User: The target is bacterial exodeoxyribonuclease III.

Target sequence: MLKLCNSIVKKGKHFLLCGDYNVAHTPIDIARPKSNENSPGYLPEEREWMDKFIAAGHVDTFRHFNPGKTGCYTWWSYMGHARRNNVGWRLDYHCVDKDLMSSVKSSIIRNEVEGSDHCPVEIVIDI

Starting nanobody, numbered sequentially along the chain: QVQLVETGGGLVQPGGSLRLSCTASGFTLSIYTTTWYRQAPGKQRELVAVISRGGGDTNYTDSVRGRFTISRDNTKNMVYLQMNSLKPEDTAVYYCNVLPGGSWGQGTQVTVSS

This is the structural model for those sequences.
């Protein structure tokens, strides 16, 4: 995926990569980072891929607008009371190339929407 | 507690076949994306295959594509890995897991040797 995104930008085009990435990128993207360091979705190699993606100049739009904000997740286990206690993971992203970022007006988590173990994420782009 | 159990490993000659099984106790696999990993002695754990919770989407690492098939039977709470045309480089301990937040089981040893 990273090679594809880099190729698109090299050709002077833009991308929006959205959906479930199945990785919580940083410790603030997961409620219990220490207990999940060896769990799929928070493995070092998964987080390293995301680090390389950002280092290539691509933008995690939610985190761009909300630097350092904790407690913001898109997925909660059905087991226990995870959602009620906000024991969640941020797994769903909208990522864009850096040049498209100036057209992004908002990137938000719709955590009030229920009916699934995921909640929706929403981006607004003015193009 | 939630527990994943891998079975079906064994000793097989090159070109042979094995079918691995993944079961869970304490939770339902059908609400998770399920994965197979393998770890050879002295090597880092690698992802082998992935299946969506509904079973409609699968993906494989390049070294096994066309030889291995991941499948699931949600009525039996099971995920399988059918391994055909086995090669010595497929020798490893195989683990199943769930995305996200799964725990590692003991794995099942697959040995491909003449």
């Amino acid at each position: 995926m990273l090679k594809l995104c880099n190729s698109i930008v090299k050709k002077g085009k833009h991308f929006l990569l959205c959906g479930d990435y199945n990785v919580a990128h940083t410790p603030i993207d997961i409620a219990r980072p220490k207990s999940n360091e060896n769990s799929p979705g928070y493995l070092p190699e998964e987080r390293e891929w995301m680090d390389k993606f950002i280092a290539a100049g691509h933008v995690d739009t939610f985190r761009h607008f909300n630097p350092g904000k904790t407690g913001c997740y898109t997925w909660w286990s059905y087991m226990g009371h995870a959602r009620r206690n906000n024991v969640g993971w941020r797994l769903d992203y909208h990522c864009v190339d850096k040049d498209l970022m100036s057209s992004v007006k908002s990137s938000i988590i719709r955590n009030e929407v229920e009916g699934s173990d995921h909640c929706p994420v929403e981006i607004v782009i003015d193009i | 507690q939630v527990q994943l159990v891998e079975t079906g490993g064994g000793l097989v000659q090159p070109g042979g076949s094995l079918r691995l099984s993944c079961t869970a106790s304490g939770f339902t696999l059908s609400i998770y994306t399920t994965t197979w990993y393998r770890q050879a002695p002295g090597k880092q754990r690698e992802l082998v295959a992935v299946i969506s919770r509904g079973g409609g989407d699968t993906n494989y690492t390049d070294s096994v594509r066309g030889r291995f098939t991941i499948s699931r039977d949600n009525t039996k709470n099971m995920v399988y890995l059918q391994m055909n045309s086995l090669k010595p480089e497929d020798t490893a301990v195989y683990y199943c897991n769930v995305l996200p937040g799964g725990s590692w089981g003991q794995g099942t040893q697959v040995t491909v040797s003449s």

Advisor: All structures and binding outcomes here are computed predictions from a model's assessment of the interface, not measurements.

User: What does P100Y do? In the binder's CDR3, P100 rests against target W75, W89 and L91.

Advisor: It is predicted to weaken binding greatly. The model cannot place the variant reliably, so its contacts are unknown. Proline's compact, rigid ring probably suits this hydrophobic cluster, whereas tyrosine is much larger and no longer constrains the backbone.

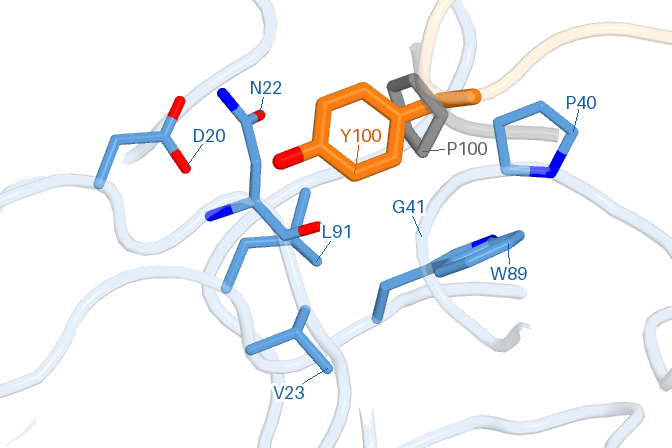
P100Y laid onto the reference pose near target P40, W89 and L91, with the old side chain gray, the new one orange and target residues blue. Only one of the repeated predictions is pictured each time, with dashes for its possible hydrogen bonds; only those that persist from model to model count as bonds in the text.

User: What about Y32G with G102A? Y32 in CDR1 grazes target W75, S77 and M79, while the backbone of G102 in CDR3 hydrogen-bonds to target S39.

Advisor: Predicted binding drops sharply, and no dependable pose emerges. Losing the aromatic ring could leave a gap, or alanine's methyl group could crowd the loop, but the two effects cannot be separated.

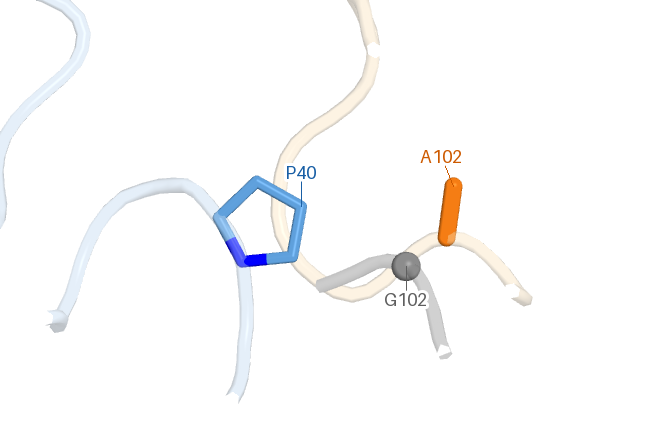
G102A beside target P40.

User: Next are L99I and P100V in CDR3. L99 lies against target P40, and P100 against target W75, W89 and L91.

Advisor: Together they are predicted to weaken binding severely, leaving the pose uncertain. Both new residues are hydrophobic, so that property alone seems insufficient. Side-chain shape or proline's rigidity may matter, though either mutation could be responsible.

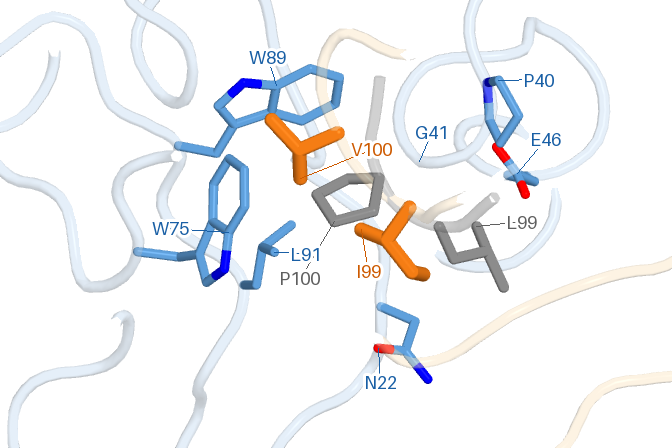
L99I and P100V with target P40, W75, W89 and L91.

User: And L99T alone, replacing the leucine that touches target P40?

Advisor: This is predicted to strengthen binding, and the design becomes the reference. T99 keeps the P40 contact and also meets target N22, while binder T33 gains a hydrogen bond to N22. Smaller and partly polar, threonine probably suits a spot between a proline ring and an amide, and may let CDR1 settle closer.

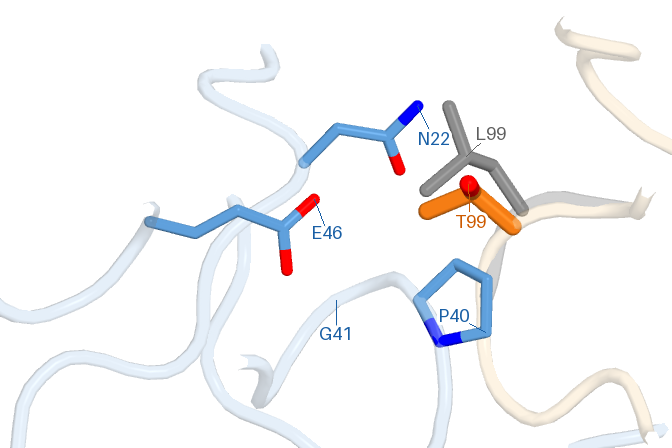
L99T with target N22 and P40.

User: Keeping T99, what happens with R53Y and G101Y? R53 in CDR2 forms a salt bridge with target D117, and G101 in CDR3 shares a backbone-to-backbone hydrogen bond with target P40.

Advisor: The pair is predicted to weaken binding substantially, with no trustworthy placement on the target. Tyrosine cannot supply arginine's positive charge, and at 101 it adds a large ring where the two backbones meet. Either could be costly.

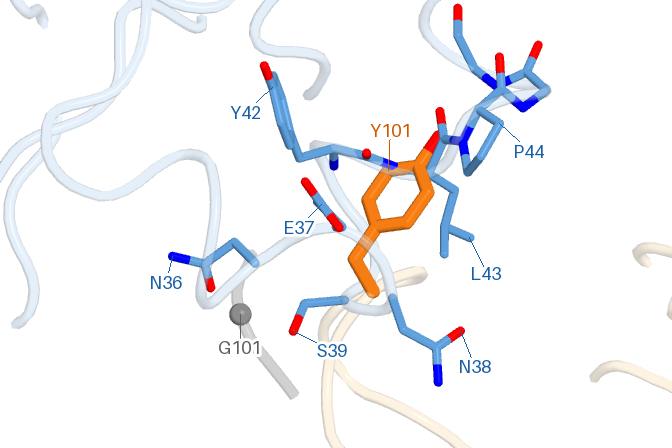
G101Y laid onto the reference pose near target N38, S39 and L43.

User: How does G101S fare, changing only the glycine bonded to the backbone of target P40?

Advisor: Even this small addition brings a large predicted loss of binding, and the pose is unresolved. Serine has the same backbone bonding groups, so the likely problem is a lack of room or a loop conformation that only glycine adopts easily.

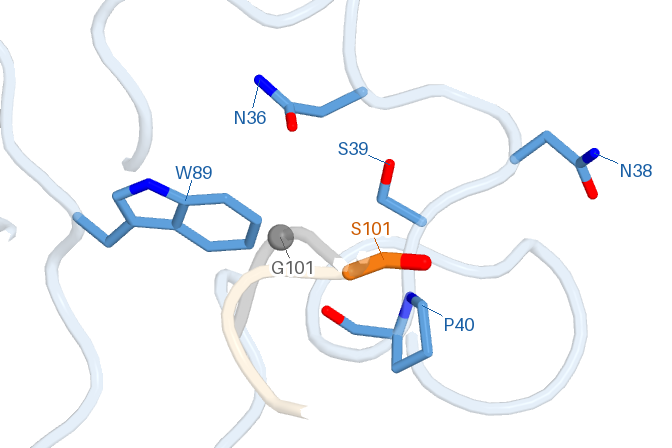
G101S laid onto the reference pose near target S39, P40 and W89.

User: Consider I31L with V98F. I31 in CDR1 sits against target Y78, and V98 in CDR3 only brushes target P40.

Advisor: The combination is predicted to strengthen binding, so it joins T99 in the new reference. L31 still meets Y78, F98 still only brushes P40, and binder Y32 now rests against target W75. The mutations may adjust the loops to favor that aromatic contact, but neither can be credited individually.

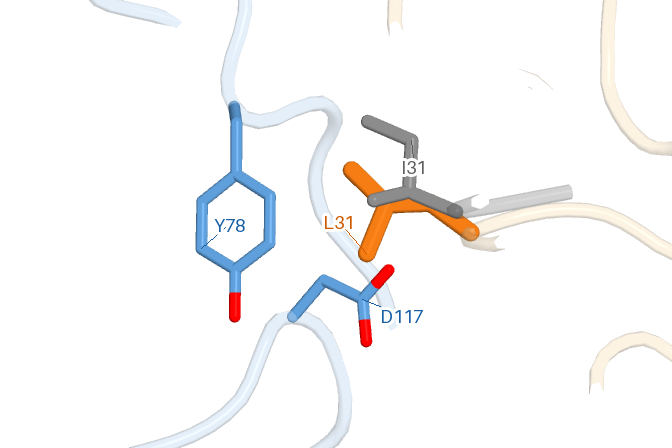
I31L with target Y78 and D117.

User: From that reference, what does T99G do? T99 contacts target N22 and P40.

Advisor: Binding is predicted to weaken markedly. G99 loses N22 and hardly reaches P40, while binder Y32 trades target W75 for M79. Threonine's advantage over leucine therefore seems to involve more than smallness: some side chain is probably needed to fill the space and steady the loop.

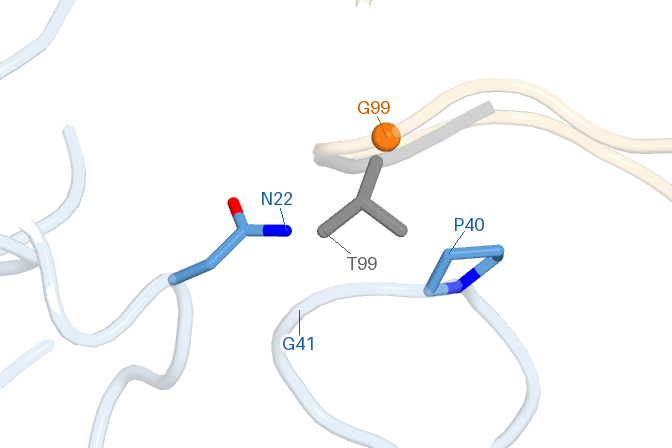
T99G with target N22, P40 and G41.

User: What about P100V by itself, replacing the proline nestled against target W75, W89 and L91?

Advisor: The model predicts much weaker binding and finds no convincing pose. Valine is close to proline in size and also nonpolar, which suggests that the ring's shape or its hold on the backbone is what counts. This mutation could also account for the earlier result with L99I.

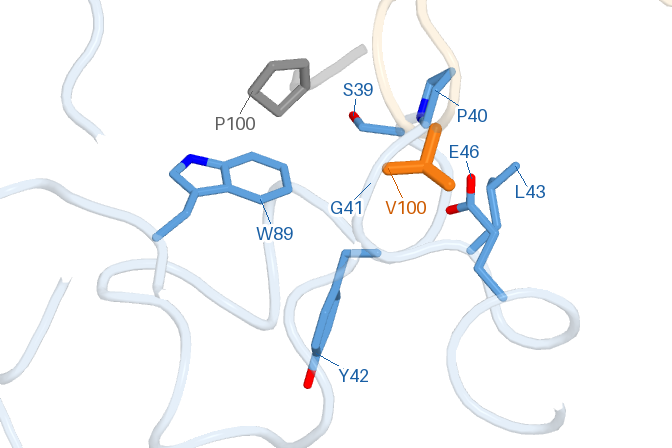
P100V laid onto the reference pose near target P40, G41 and W89.

User: Now take Y32I and T99R. Y32 leans on target W75, and T99 on target N22 and P40.

Advisor: These are predicted to weaken binding heavily, and the binder's placement becomes unclear. Isoleucine lacks a flat ring to lay against tryptophan, and arginine puts a long, charged chain where a short one fits. Their separate contributions are unknown.

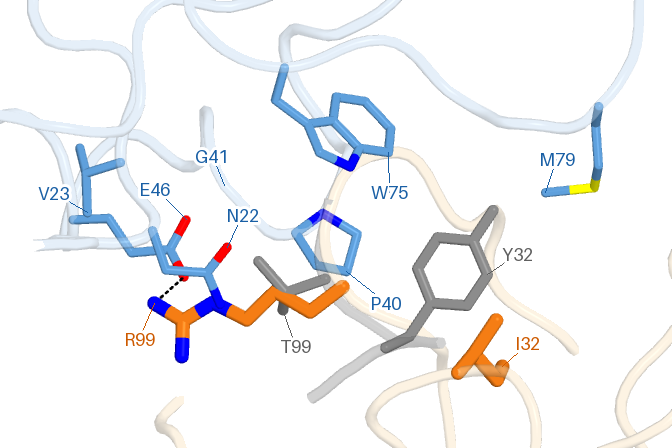
Y32I and T99R with target N22, P40 and W75.

User: And G101V with G102K? These glycines hydrogen-bond through their backbones to target P40 and S39, respectively.

Advisor: A steep fall in binding is predicted, without a reliable pose. Two added side chains may keep CDR3 from lying close to the target loop. Given the G101S result, the change at 101 might be enough, so this says little about lysine at 102.

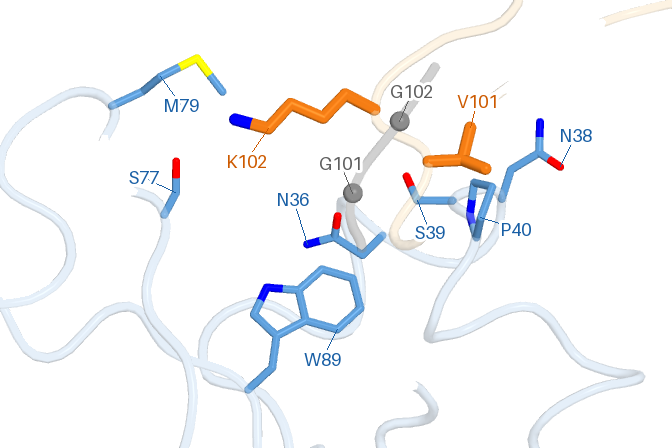
G101V and G102K laid onto the reference pose near target N38, S39 and P40.

User: What does G101F do to that backbone pairing with target P40?

Advisor: It is predicted to weaken binding considerably, and the model settles on no clear arrangement. Phenylalanine offers plenty of hydrophobic surface, but that is unlikely to help if the backbones can no longer approach each other.

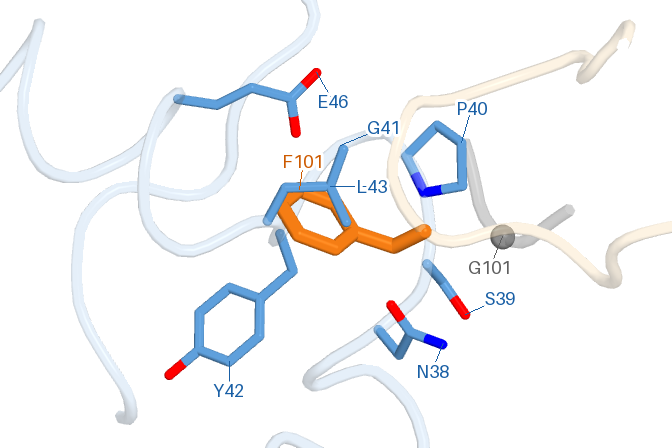
G101F laid onto the reference pose near target S39, P40 and L43.

User: How about G101I, at the same glycine bonded to target P40?

Advisor: Again the predicted binding is far weaker and the pose indeterminate. Isoleucine branches next to the backbone, restricting its angles. With small polar, aromatic and aliphatic replacements all faring alike, the position appears to need no side chain at all.

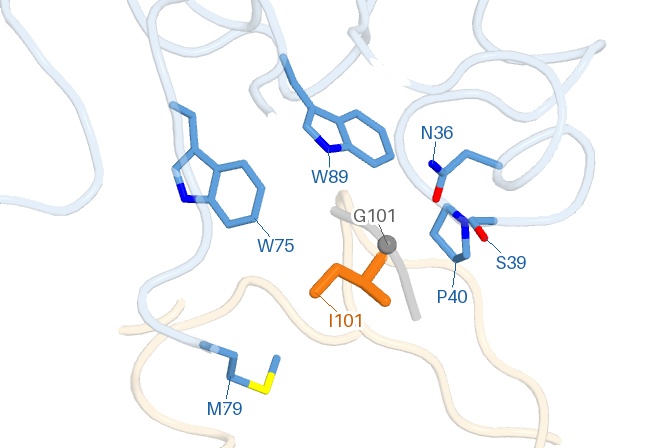
G101I laid onto the reference pose near target S39, P40 and W89.

User: Next is R53S with G101Y. R53 pairs with the charge of target D117, and G101 with the backbone of target P40.

Advisor: This design is predicted to weaken binding drastically and cannot be positioned with confidence. Serine is neutral and cannot form the salt bridge, but replacing G101 could explain the loss by itself, leaving the importance of R53 unsettled.

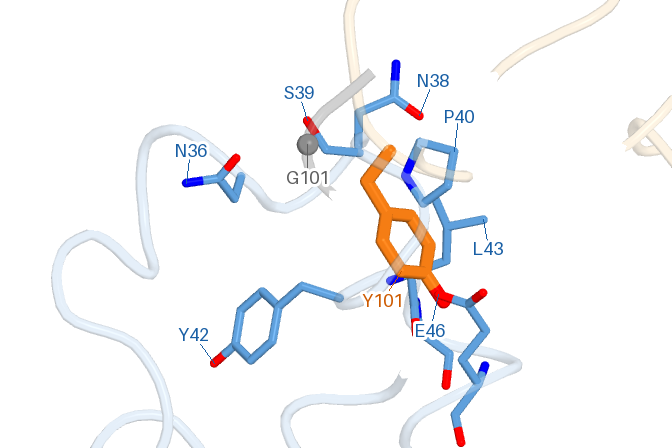
G101Y laid onto the reference pose near target S39, P40 and L43.

User: What happens with S52D and R53K in CDR2? S52 has no consistent target contact, while R53 makes the salt bridge to target D117.

Advisor: They are predicted to weaken binding, though less than the other losses so far. D52 makes no consistent contact either, K53 hydrogen-bonds to target H118 instead of pairing with D117, and binder Y32 loses target W75. Lysine may not reproduce the reach and geometry of arginine's guanidinium group, or the new aspartate may compete for its charge.

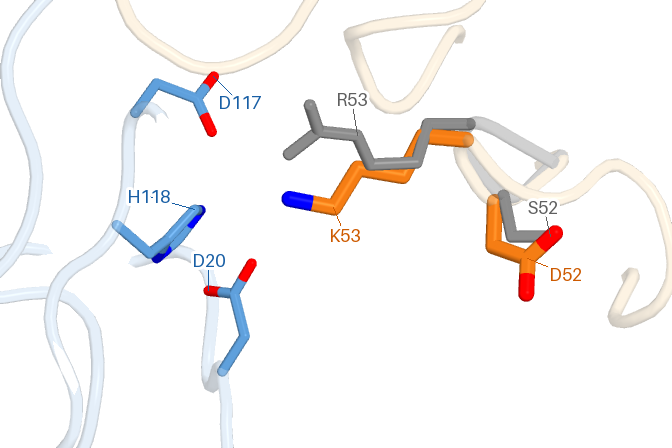
S52D and R53K with target D20, D117 and H118.

User: What about F98Y with G102A? F98 lightly touches target P40, and the G102 backbone bonds to target S39.

Advisor: The prediction is a major loss of binding, with the pose in doubt. Both designs containing G102A fare this way, hinting that the loop needs glycine here too. It never changes alone, however, and the added hydroxyl at 98 could also contribute.

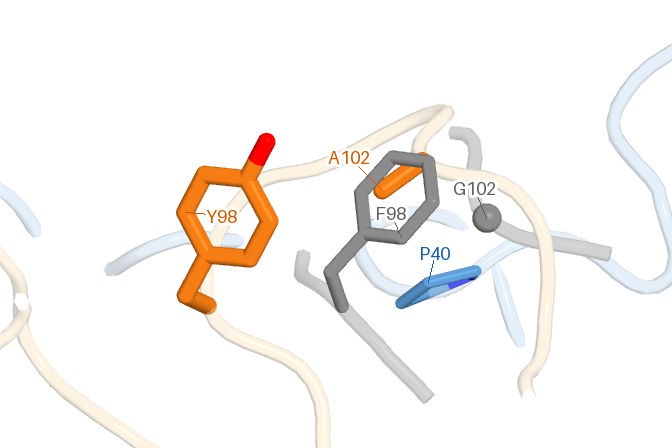
F98Y and G102A beside target P40.

User: How do F27W and Y32R fare in CDR1? F27 skims target M79, and Y32 lies against target W75.

Advisor: They are predicted to weaken binding strongly. W27 has no lasting target contact, while R32 still meets W75 and adds a hydrogen bond to target S77. These contacts do not explain so large a loss, though a bulkier residue at 27 or a charge at 32 might unsettle CDR1.

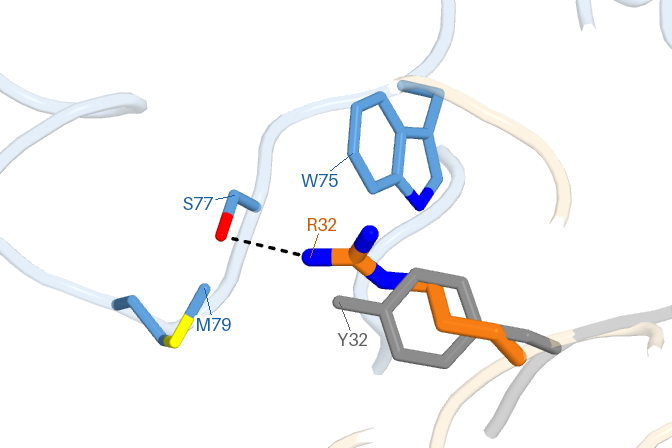
Y32R with target W75, S77 and M79.

User: Which design is best overall?

Advisor: The reference carrying I31L, V98F and L99T, which has a confidently modelled interface and is predicted to bind much more strongly than the starting nanobody.

Its sequence is: QVQLVETGGGLVQPGGSLRLSCTASGFTLSLYTTTWYRQAPGKQRELVAVISRGGGDTNYTDSVRGRFTISRDNTKNMVYLQMNSLKPEDTAVYYCNFTPGGSWGQGTQVTVSS

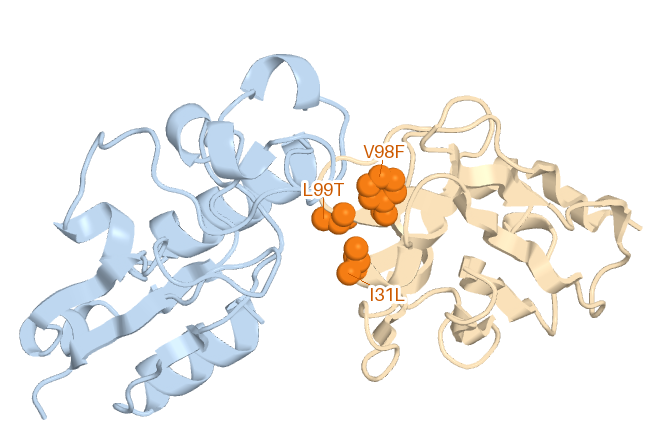
The whole final complex, with the target pale blue, the binder pale orange and side chains that differ from the start as orange spheres.

User: What does this target want from a binder?

Advisor: The predictions favor a CDR3 that fits closely along the target loop from N38 to P40. That means a short, partly polar threonine at binder position 99 beside target N22 and P40, and proline at 100 against target W75, W89 and L91. Glycines at 101 and 102 supply backbone hydrogen bonds to target P40 and S39, with much firmer evidence that glycine is needed at 101.

Around this core, the predictions favor hydrophobic L31 against target Y78, together with F98 in the binder. They also favor aromatic Y32 against target W75 and positively charged R53 opposite target D117, although none of these four positions changes in isolation. Binder T33 hydrogen-bonds to target N22, N97 and framework W104 rest on target P40, and framework R45 and W104 hydrogen-bond to target N38, but these binder positions are untested.

The changes the predictions most clearly disfavor are adding a side chain at 101, replacing the proline at 100 and removing the side chain at 99.